# Design review: a nanobody against a bacterial plasmid stabilization protein

The target is a plasmid stabilization protein from Bacteria, and the sequence shown may be only one domain of it. The binder is a 116-residue nanobody, numbered sequentially along the chain. Structures and outcomes alike are computed, not measured, so experiments could disagree.

Target sequence: MYSLKIHKEALKFIQSRSVSEKKIIKTKLNLLTENPFTHPRLDIKKMKGEEGVFRLRSGKIRIIYQVKESELLILVITAGFRGDIYKK

Starting nanobody: EVQLVESGGGLVQAGGSLGLSCSASGLTDDVYSMGWYRQAPGKQREFVARIIGDLFTQYADTVKGRFTISRDNAKNTVYLQMNSLKPEDTAVYYCSSSEYLSPDYWGQGTLVTVSS

Folding the sequences together gives this model.
């Protein structure tokens, strides 16, 4: 099982979602800790140009994370809506 | 500097319950992640439970369904409710605080003894 650490601003974004959206995100993050690379119920895409960086989609929400496999660690780098997450 | 102080440890009969608490001081920002680890005599320290903000909790398989981690509204105190205790749960329980890319902080530990 992977450990999960979340960047402060990503955590703020997720915590500001509706109760129902947060419940869905919690479920998906639990599944990520079991297998951060693939799962039948997760929409995961590997990010080009960055080693070990992936995107999880949940409706309009995108969560960008890095997997440090040797440490069994998932680092959630950023979370946001589709248009906002790529502006930086 | 962050300081973590555990309390609530003690002697309890198997099948019983015990609540631990951990107070953090010296924090300059919101506490990011807090959790509990334990170490039995002659064994390596092992993960017990973690809470990230108010959003996400994670448990070791050995305690899932029996232990519950929570935190107060000020987010500076974390609690571990331990139910259906077993002799195998006997250990020194350590509170931890984790930041995104910084080293973890550790408390001094509180002893929990579960008698058969």
């Amino acid at each position: 099982m992977y450990s999960l650490k979340i960047h402060k601003e990503a955590l703020k974004f997720i915590q500001s979602r509706s109760v129902s959206e947060k419940k869905i995100i919690k479920t998906k993050l639990n599944l990520l800790t079991e297998n951060p690379f693939t799962h039948p119920r997760l929409d995961i895409k590997k990010m080009k140009g960055e080693e070990g960086v992936f995107r999880l989609r949940s409706g309009k929400i995108r969560i960008i994370y890095q997997v440090k496999e040797s440490e069994l660690l998932i680092l959630v780098i950023t979370a946001g809506f589709r248009g906002d997450i790529y502006k930086k | 500097e962050v300081q973590l102080v555990e309390s609530g440890g003690g002697l309890v009969q198997a099948g019983g319950s015990l609540g631990l608490s951990c107070s953090a001081s010296g924090l300059t920002d919101d506490v990011y992640s807090m959790g509990w680890y334990r170490q039995a005599p002659g064994k390596q320290r092992e993960f017990v439970a973690r809470i990230i903000g108010d959003l996400f909790t994670q448990y070791a398989d050995t305690v899932k369904g029996r232990f519950t981690i929570s935190r107060d509204n000020a987010k500076n105190t974390v609690y571990l409710q331990m139910n259906s205790l077993k002799p195998e749960d006997t250990a020194v329980y350590y509170c931890s605080s984790s930041e995104y890319l910084s080293p973890d902080y550790w408390g001094q530990g509180t002893l929990v003894t579960v008698s058969s």

In the starting model, CDR2 did most of the work. I52 sat against target residues L4, I6 and L11, L55 against I14, K22 and K26, and F56 against L4, L29 and N30. Q58 packed on M1 and hydrogen-bonded to the backbone of Y2. From CDR1, Y32 lay on K8. In CDR3, Y100 covered I6, H7 and L75, while D104 formed a salt bridge with K5. The surface is therefore greasy in the middle and ringed by lysines.

## 1. Y32I, G53P, Y59N

This variant changed CDR1 and CDR2 together. Y32 packed on the target's K8, G53 made slight contact with L11 and Q15, and Y59 grazed M1. The triple variant was predicted to bind less strongly than the working design, which stayed as it was. The model gave no reliable placement for the new side chains, so the contacts do not explain the result, and the three mutations cannot be separated.

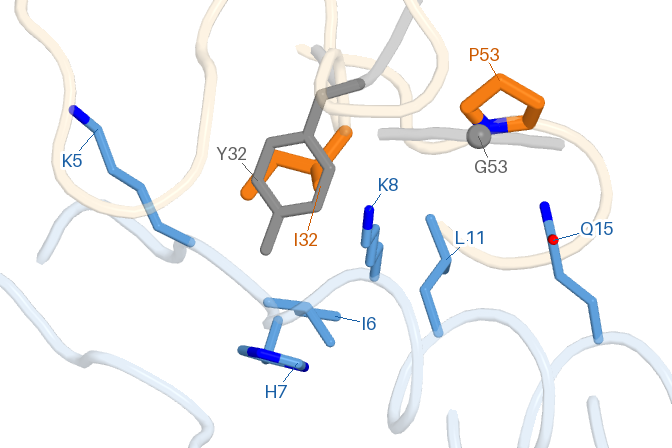
Y32I and G53P near target residues K5, I6, H7, K8, L11 and Q15, with the old side chains gray, the new ones orange and the target's residues blue. Here and below, any dashes link polar atoms that lie close in one sampled model; only those that persist from model to model count as bonds in the text.

## 2. I52L

I52, in CDR2, packed on the target's L4, I6 and L11. Against the working design, I52L was predicted to leave a poorer binder, and it was not adopted. The new pose was too uncertain to read contacts from. Leucine is as hydrophobic as isoleucine and equal in size, so the likelier problem is its different shape.

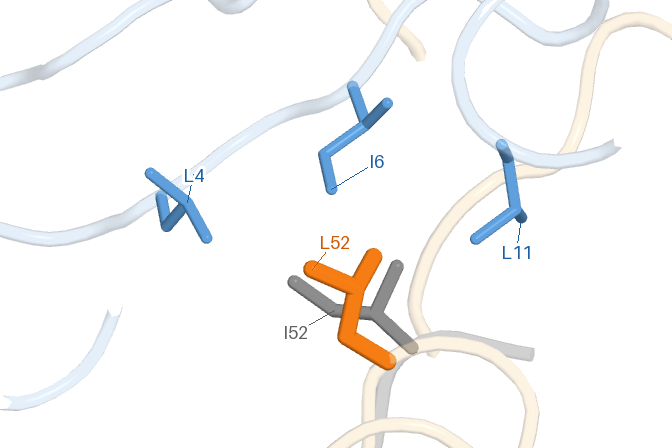
I52L beside target residues L4, I6 and L11.

## 3. S98V

S98, in CDR3, only brushed the target's K5. S98V, predicted call: worse. The serine was kept. No dependable pose came with the change, but valine swaps a small polar side chain for a hydrophobic one, which may suit the neighborhood of a charged lysine less well.

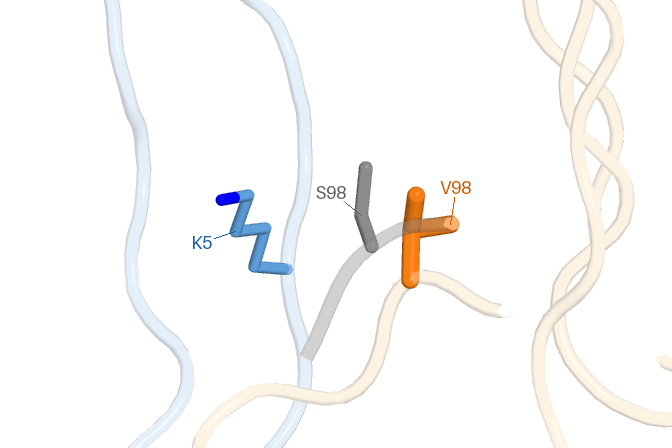
S98V beside target residue K5.

## 4. L55V, F56L, Q58S

Three CDR2 neighbors changed at once. L55 packed on the target's I14, K22 and K26, and F56 on L4, L29 and N30. Q58 packed on M1 and its side chain hydrogen-bonded to the backbone of Y2. Given all three mutations, the variant was expected to fall short of the working design in binding the target, so it was dropped. Its contacts could not be modelled with confidence. Each replacement is smaller than the original, so lost reach is a plausible cause, though not one that can be pinned on any single position.

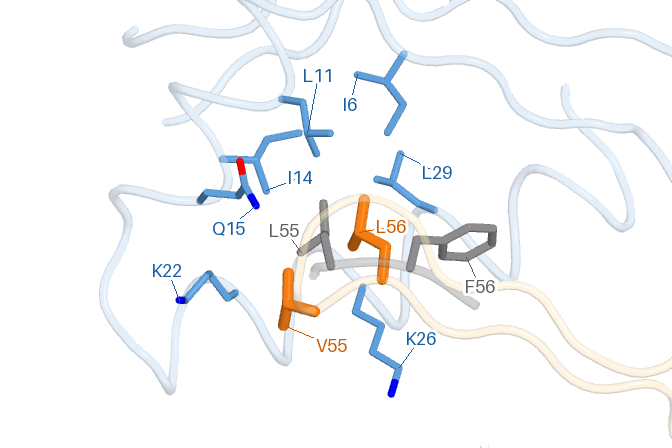
L55V and F56L near target residues I6, L11, I14, Q15, K22, K26 and L29.

## 5. F56L

Here F56L was made alone, replacing the ring that packed on the target's L4, L29 and N30. F56L against the target: no clear effect predicted. The working design kept F56. The new side chain was not placed reliably, but leucine is also hydrophobic and may serve about as well beside L4 and L29.

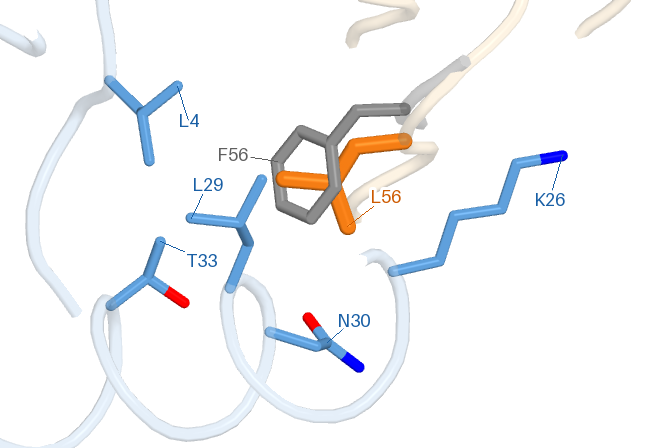
F56L near target residues L4, K26, L29, N30 and T33.

## 6. T57N, Y100F, D104E

T57, in CDR2, made slight contact with the target's N30. In CDR3, Y100 packed on I6, H7 and L75, and D104 held its salt bridge with K5. The triple variant was predicted to bind less strongly, and the working design stood. With no trustworthy pose, the cause is open. D104E keeps the negative charge, so loss of charge is not the explanation.

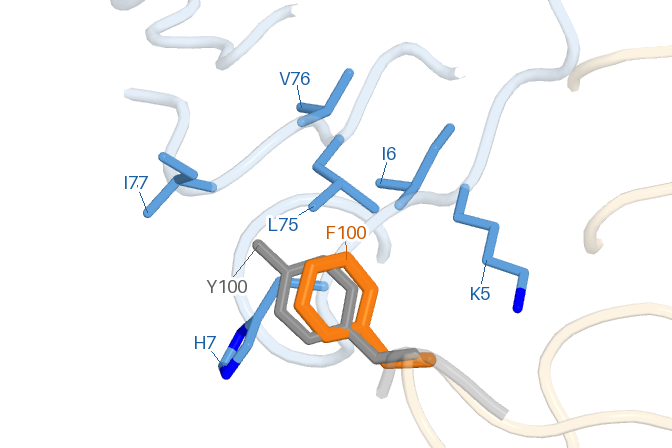
Y100F near target residues K5, I6, H7, L75, V76 and I77.

## 7. Y100F

This variant made Y100F alone, at the CDR3 residue resting on the target's I6, H7 and L75. Against the working design, it was predicted to leave a better binder, and F100 was carried forward. The phenylalanine packed on K5, I6, H7, L75, V76 and I77. Removing the hydroxyl leaves a wholly hydrophobic ring, which probably suits this largely greasy strand surface.

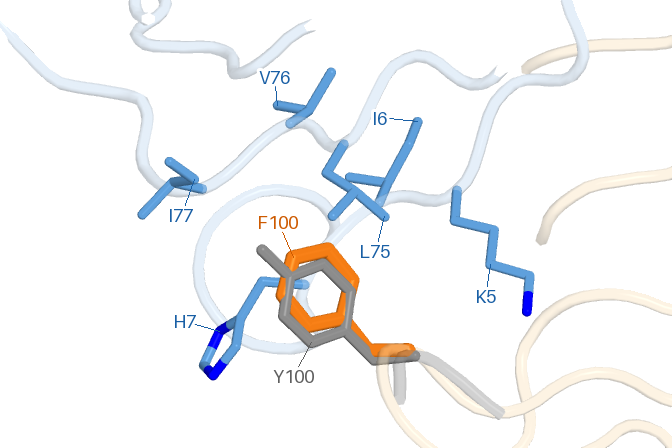
Y100F near target residues K5, I6, H7, L75, V76 and I77.

## 8. L55F, D104N

Built on F100, this variant changed CDR2 and CDR3. L55 packed on the target's L11, I14 and K22, and D104 formed the salt bridge with K5. L55F with D104N, predicted call: far better. Both mutations were carried forward. F55 now also reached I6, K26 and L29, F56 packed on K26, and T57 hydrogen-bonded to K26. N104 kept only slight contact with K5. The larger ring's wider coverage probably outweighed the lost salt bridge, but the two changes were not tested apart.

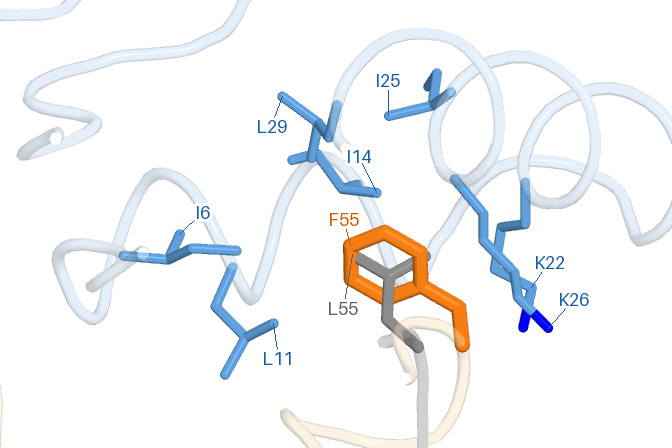
L55F near target residues I6, L11, I14, K22, I25, K26 and L29.

## 9. R50E, E99Q

R50, in CDR2, packed on and hydrogen-bonded to the target's S3, while E99, in CDR3, lightly touched K5. Given R50E and E99Q, the variant was expected to fall short of the working design in binding the target, so neither was kept. E50 did gain a salt bridge with K5, and D29 one with K8. However, F55 lost K22, and T57 lost its hydrogen bonds to K26 and N30. The new charge pairs apparently did not repay those losses.

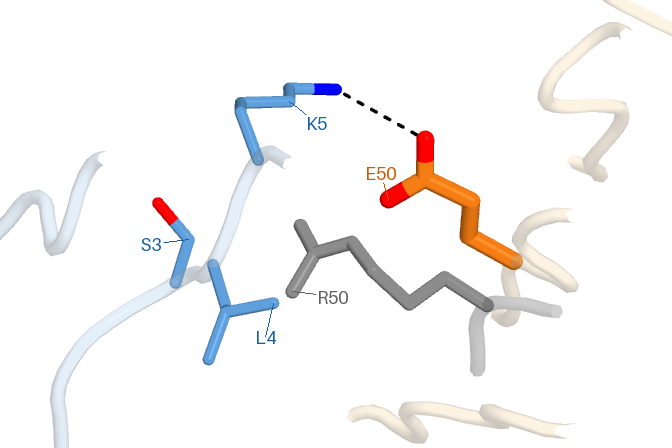
R50E near target residues S3, L4 and K5.

## 10. I52L

The same mutation was now made in the improved background, where I52 still packed on the target's L4, I6 and L11. I52L against the target: strongly unfavorable, by prediction. I52 stayed. L52 kept only I6, and F55 lost its own contact with I6, although V31 picked up L11. Since hydrophobicity barely changed, side-chain shape is again the likely issue.

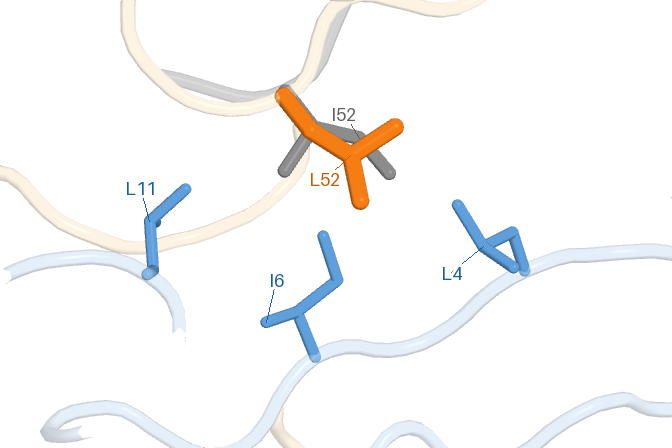
I52L beside target residues L4, I6 and L11.

## 11. R50Q, F55L, Y59F

R50 held the target's S3, F55 covered I6, L11, I14, K22, K26 and L29, and Y59 grazed M1. The triple variant was predicted to bind far less strongly, and the working design was unchanged. L55 kept only I14 and K22. Q50 bonded to the backbone of L4 instead of S3, F59 still just grazed M1, and T57 lost its hydrogen bonds to K26 and N30. The smaller side chain at 55 likely contributed, but its share is unknown.

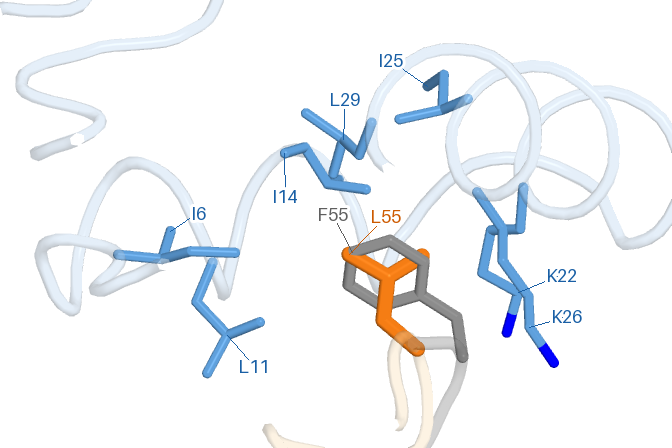
F55L near target residues I6, L11, I14, K22, I25, K26 and L29.

## 12. T57N

T57 hydrogen-bonded to the target's K26 through its side chain and to N30 through its backbone. Against the working design, T57N was predicted to leave a poorer binder, and T57 was retained. N57 kept the bond to K26 but lost the one to N30. That loss may be the cost, though the contacts do not show why the backbone let go.

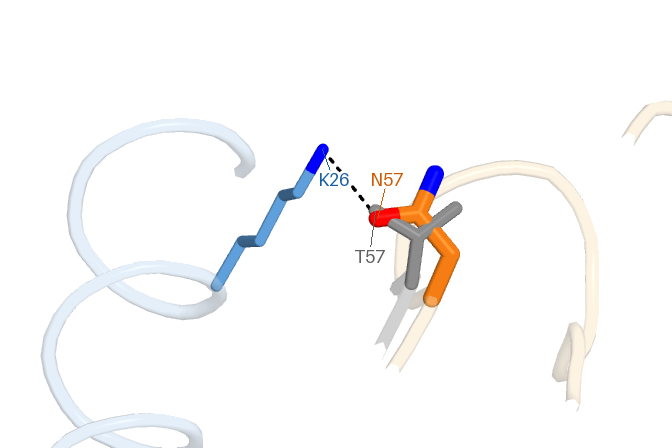
T57N beside target residue K26.

## 13. Y32H, F56Y, F100N

This variant touched all three CDRs. Y32 packed on the target's K8, F56 on L4, K26, L29 and N30, and F100 on K5, I6, H7, L75 and V76. Y32H, F56Y and F100N, predicted call: better. All three were carried forward. Y56 kept its packing and added a hydrogen bond to N30. N100 packed on H7 and K8 and hydrogen-bonded to the backbone of K8, while neighboring L101 took over packing on K5, I6 and H7. H32 had no steady contact. New polar bonds alongside preserved hydrophobic cover may explain the gain, but no single mutation can be credited.

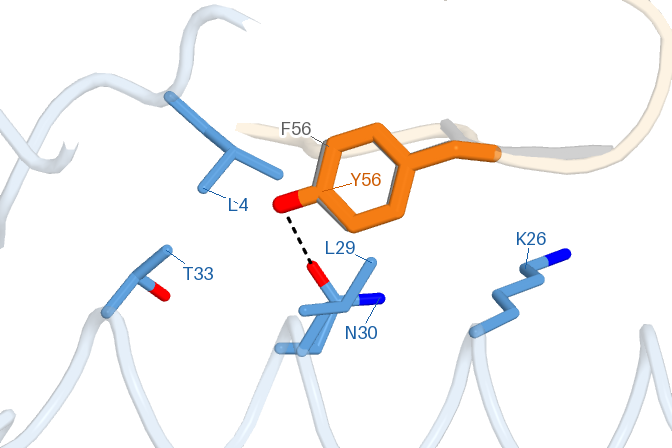
F56Y near target residues L4, K26, L29, N30 and T33.

## 14. F55L, Q58S

F55 packed on the target's L11, I14, K22, K26 and L29. Q58 packed on M1 and hydrogen-bonded to the backbone of Y2. Given both mutations, the variant was expected to fall far short of the working design in binding the target, and it was set aside. No contacts could be read reliably. Both side chains became smaller, which probably cost coverage, in unknown shares.

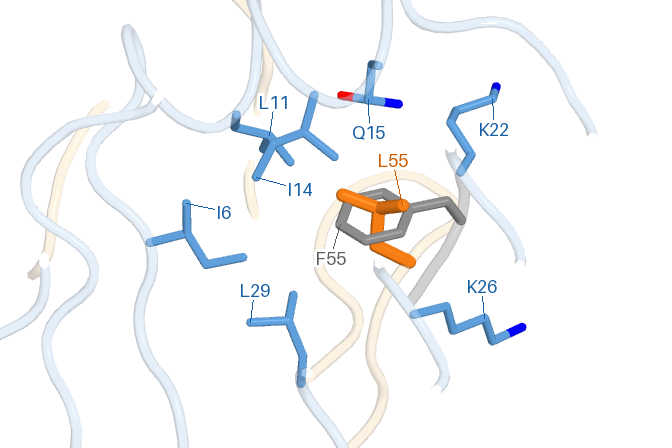
F55L near target residues I6, L11, I14, Q15, K22, K26 and L29.

## 15. F55D, N100S

F55 had the same broad footprint on the target, and N100 packed on H7 and K8 while bonding to the backbone of K8. F55D with N100S against the target: strongly unfavorable, by prediction. The working design held. D55 made a salt bridge with K26 but lost the ring's packing, while S100 kept every contact N100 had made. D54 also lost its salt bridge with K22, and T57 its bonds to K26 and N30. One charge pair probably could not replace a broad hydrophobic contact.

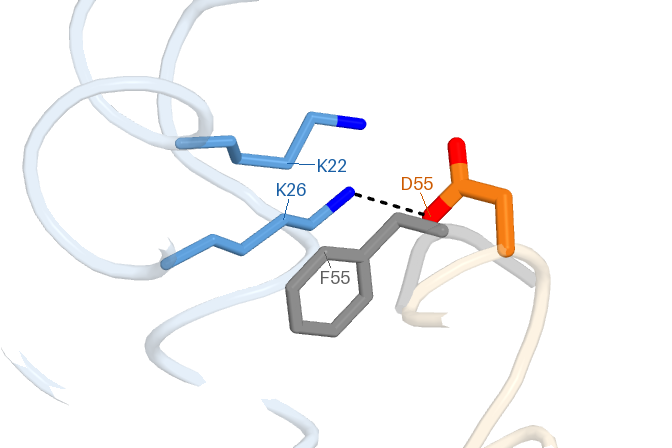
F55D near target residues K22 and K26, with the old binder laid onto the new pose.

## 16. T57I, N100P

T57 bonded to the target's K26 and N30, and N100 to the backbone of K8. The double variant was predicted to bind far less strongly, and neither mutation was kept. I57 retained only the backbone bond to N30. P100 packed on H7 and L75 without the bond to K8, and L101 lost K5 and I6. Neither new side chain can hydrogen-bond, a likely part of the loss.

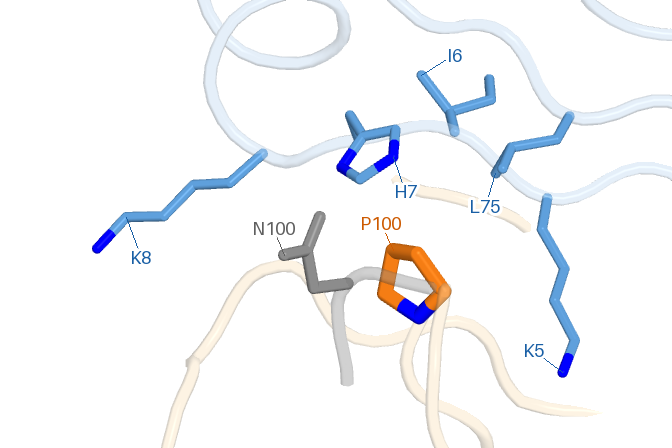
N100P near target residues K5, I6, H7, K8 and L75.

## The final design

The overall best was the variant from section 13. It differs from the start by Y32H, L55F, F56Y, Y100N and D104N, and is predicted to bind far better than the start did.

Final nanobody: EVQLVESGGGLVQAGGSLGLSCSASGLTDDVHSMGWYRQAPGKQREFVARIIGDFYTQYADTVKGRFTISRDNAKNTVYLQMNSLKPEDTAVYYCSSSENLSPNYWGQGTLVTVSS

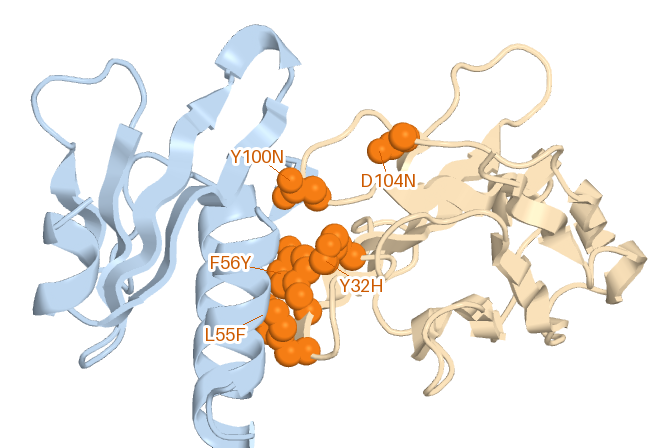
The whole final complex, with the target pale blue, the binder pale orange and the side chains that differ from the start shown as orange spheres.

## What this target wants from a binder

The predictions favor a hydrophobic CDR2 core edged with polar contacts. Position 52 wants isoleucine against L4, I6 and L11; leucine lost ground both times it was tried, each time alone. Position 55 appears to want a large aromatic ring across L11, I14, K22, K26 and L29. Leucine and aspartate there accompanied large predicted losses, though always with other mutations. Position 56 tolerates leucine, while tyrosine can add a bond to N30.

Threonine suits position 57, where asparagine alone was predicted to be worse. Keeping R50 on S3 and Q58 by M1 and Y2 looks prudent, although neither was tested alone. In CDR3, S98 is best left small and polar. Position 100 accepts phenylalanine, or asparagine when L101 covers K5, I6 and H7.

The lysines invite acidic side chains, but a new salt bridge is a poor trade for hydrophobic cover. D54 can pair with K22 beside an intact F55, whereas the D104 pairing with K5 proved dispensable in the predicted gain that came with L55F.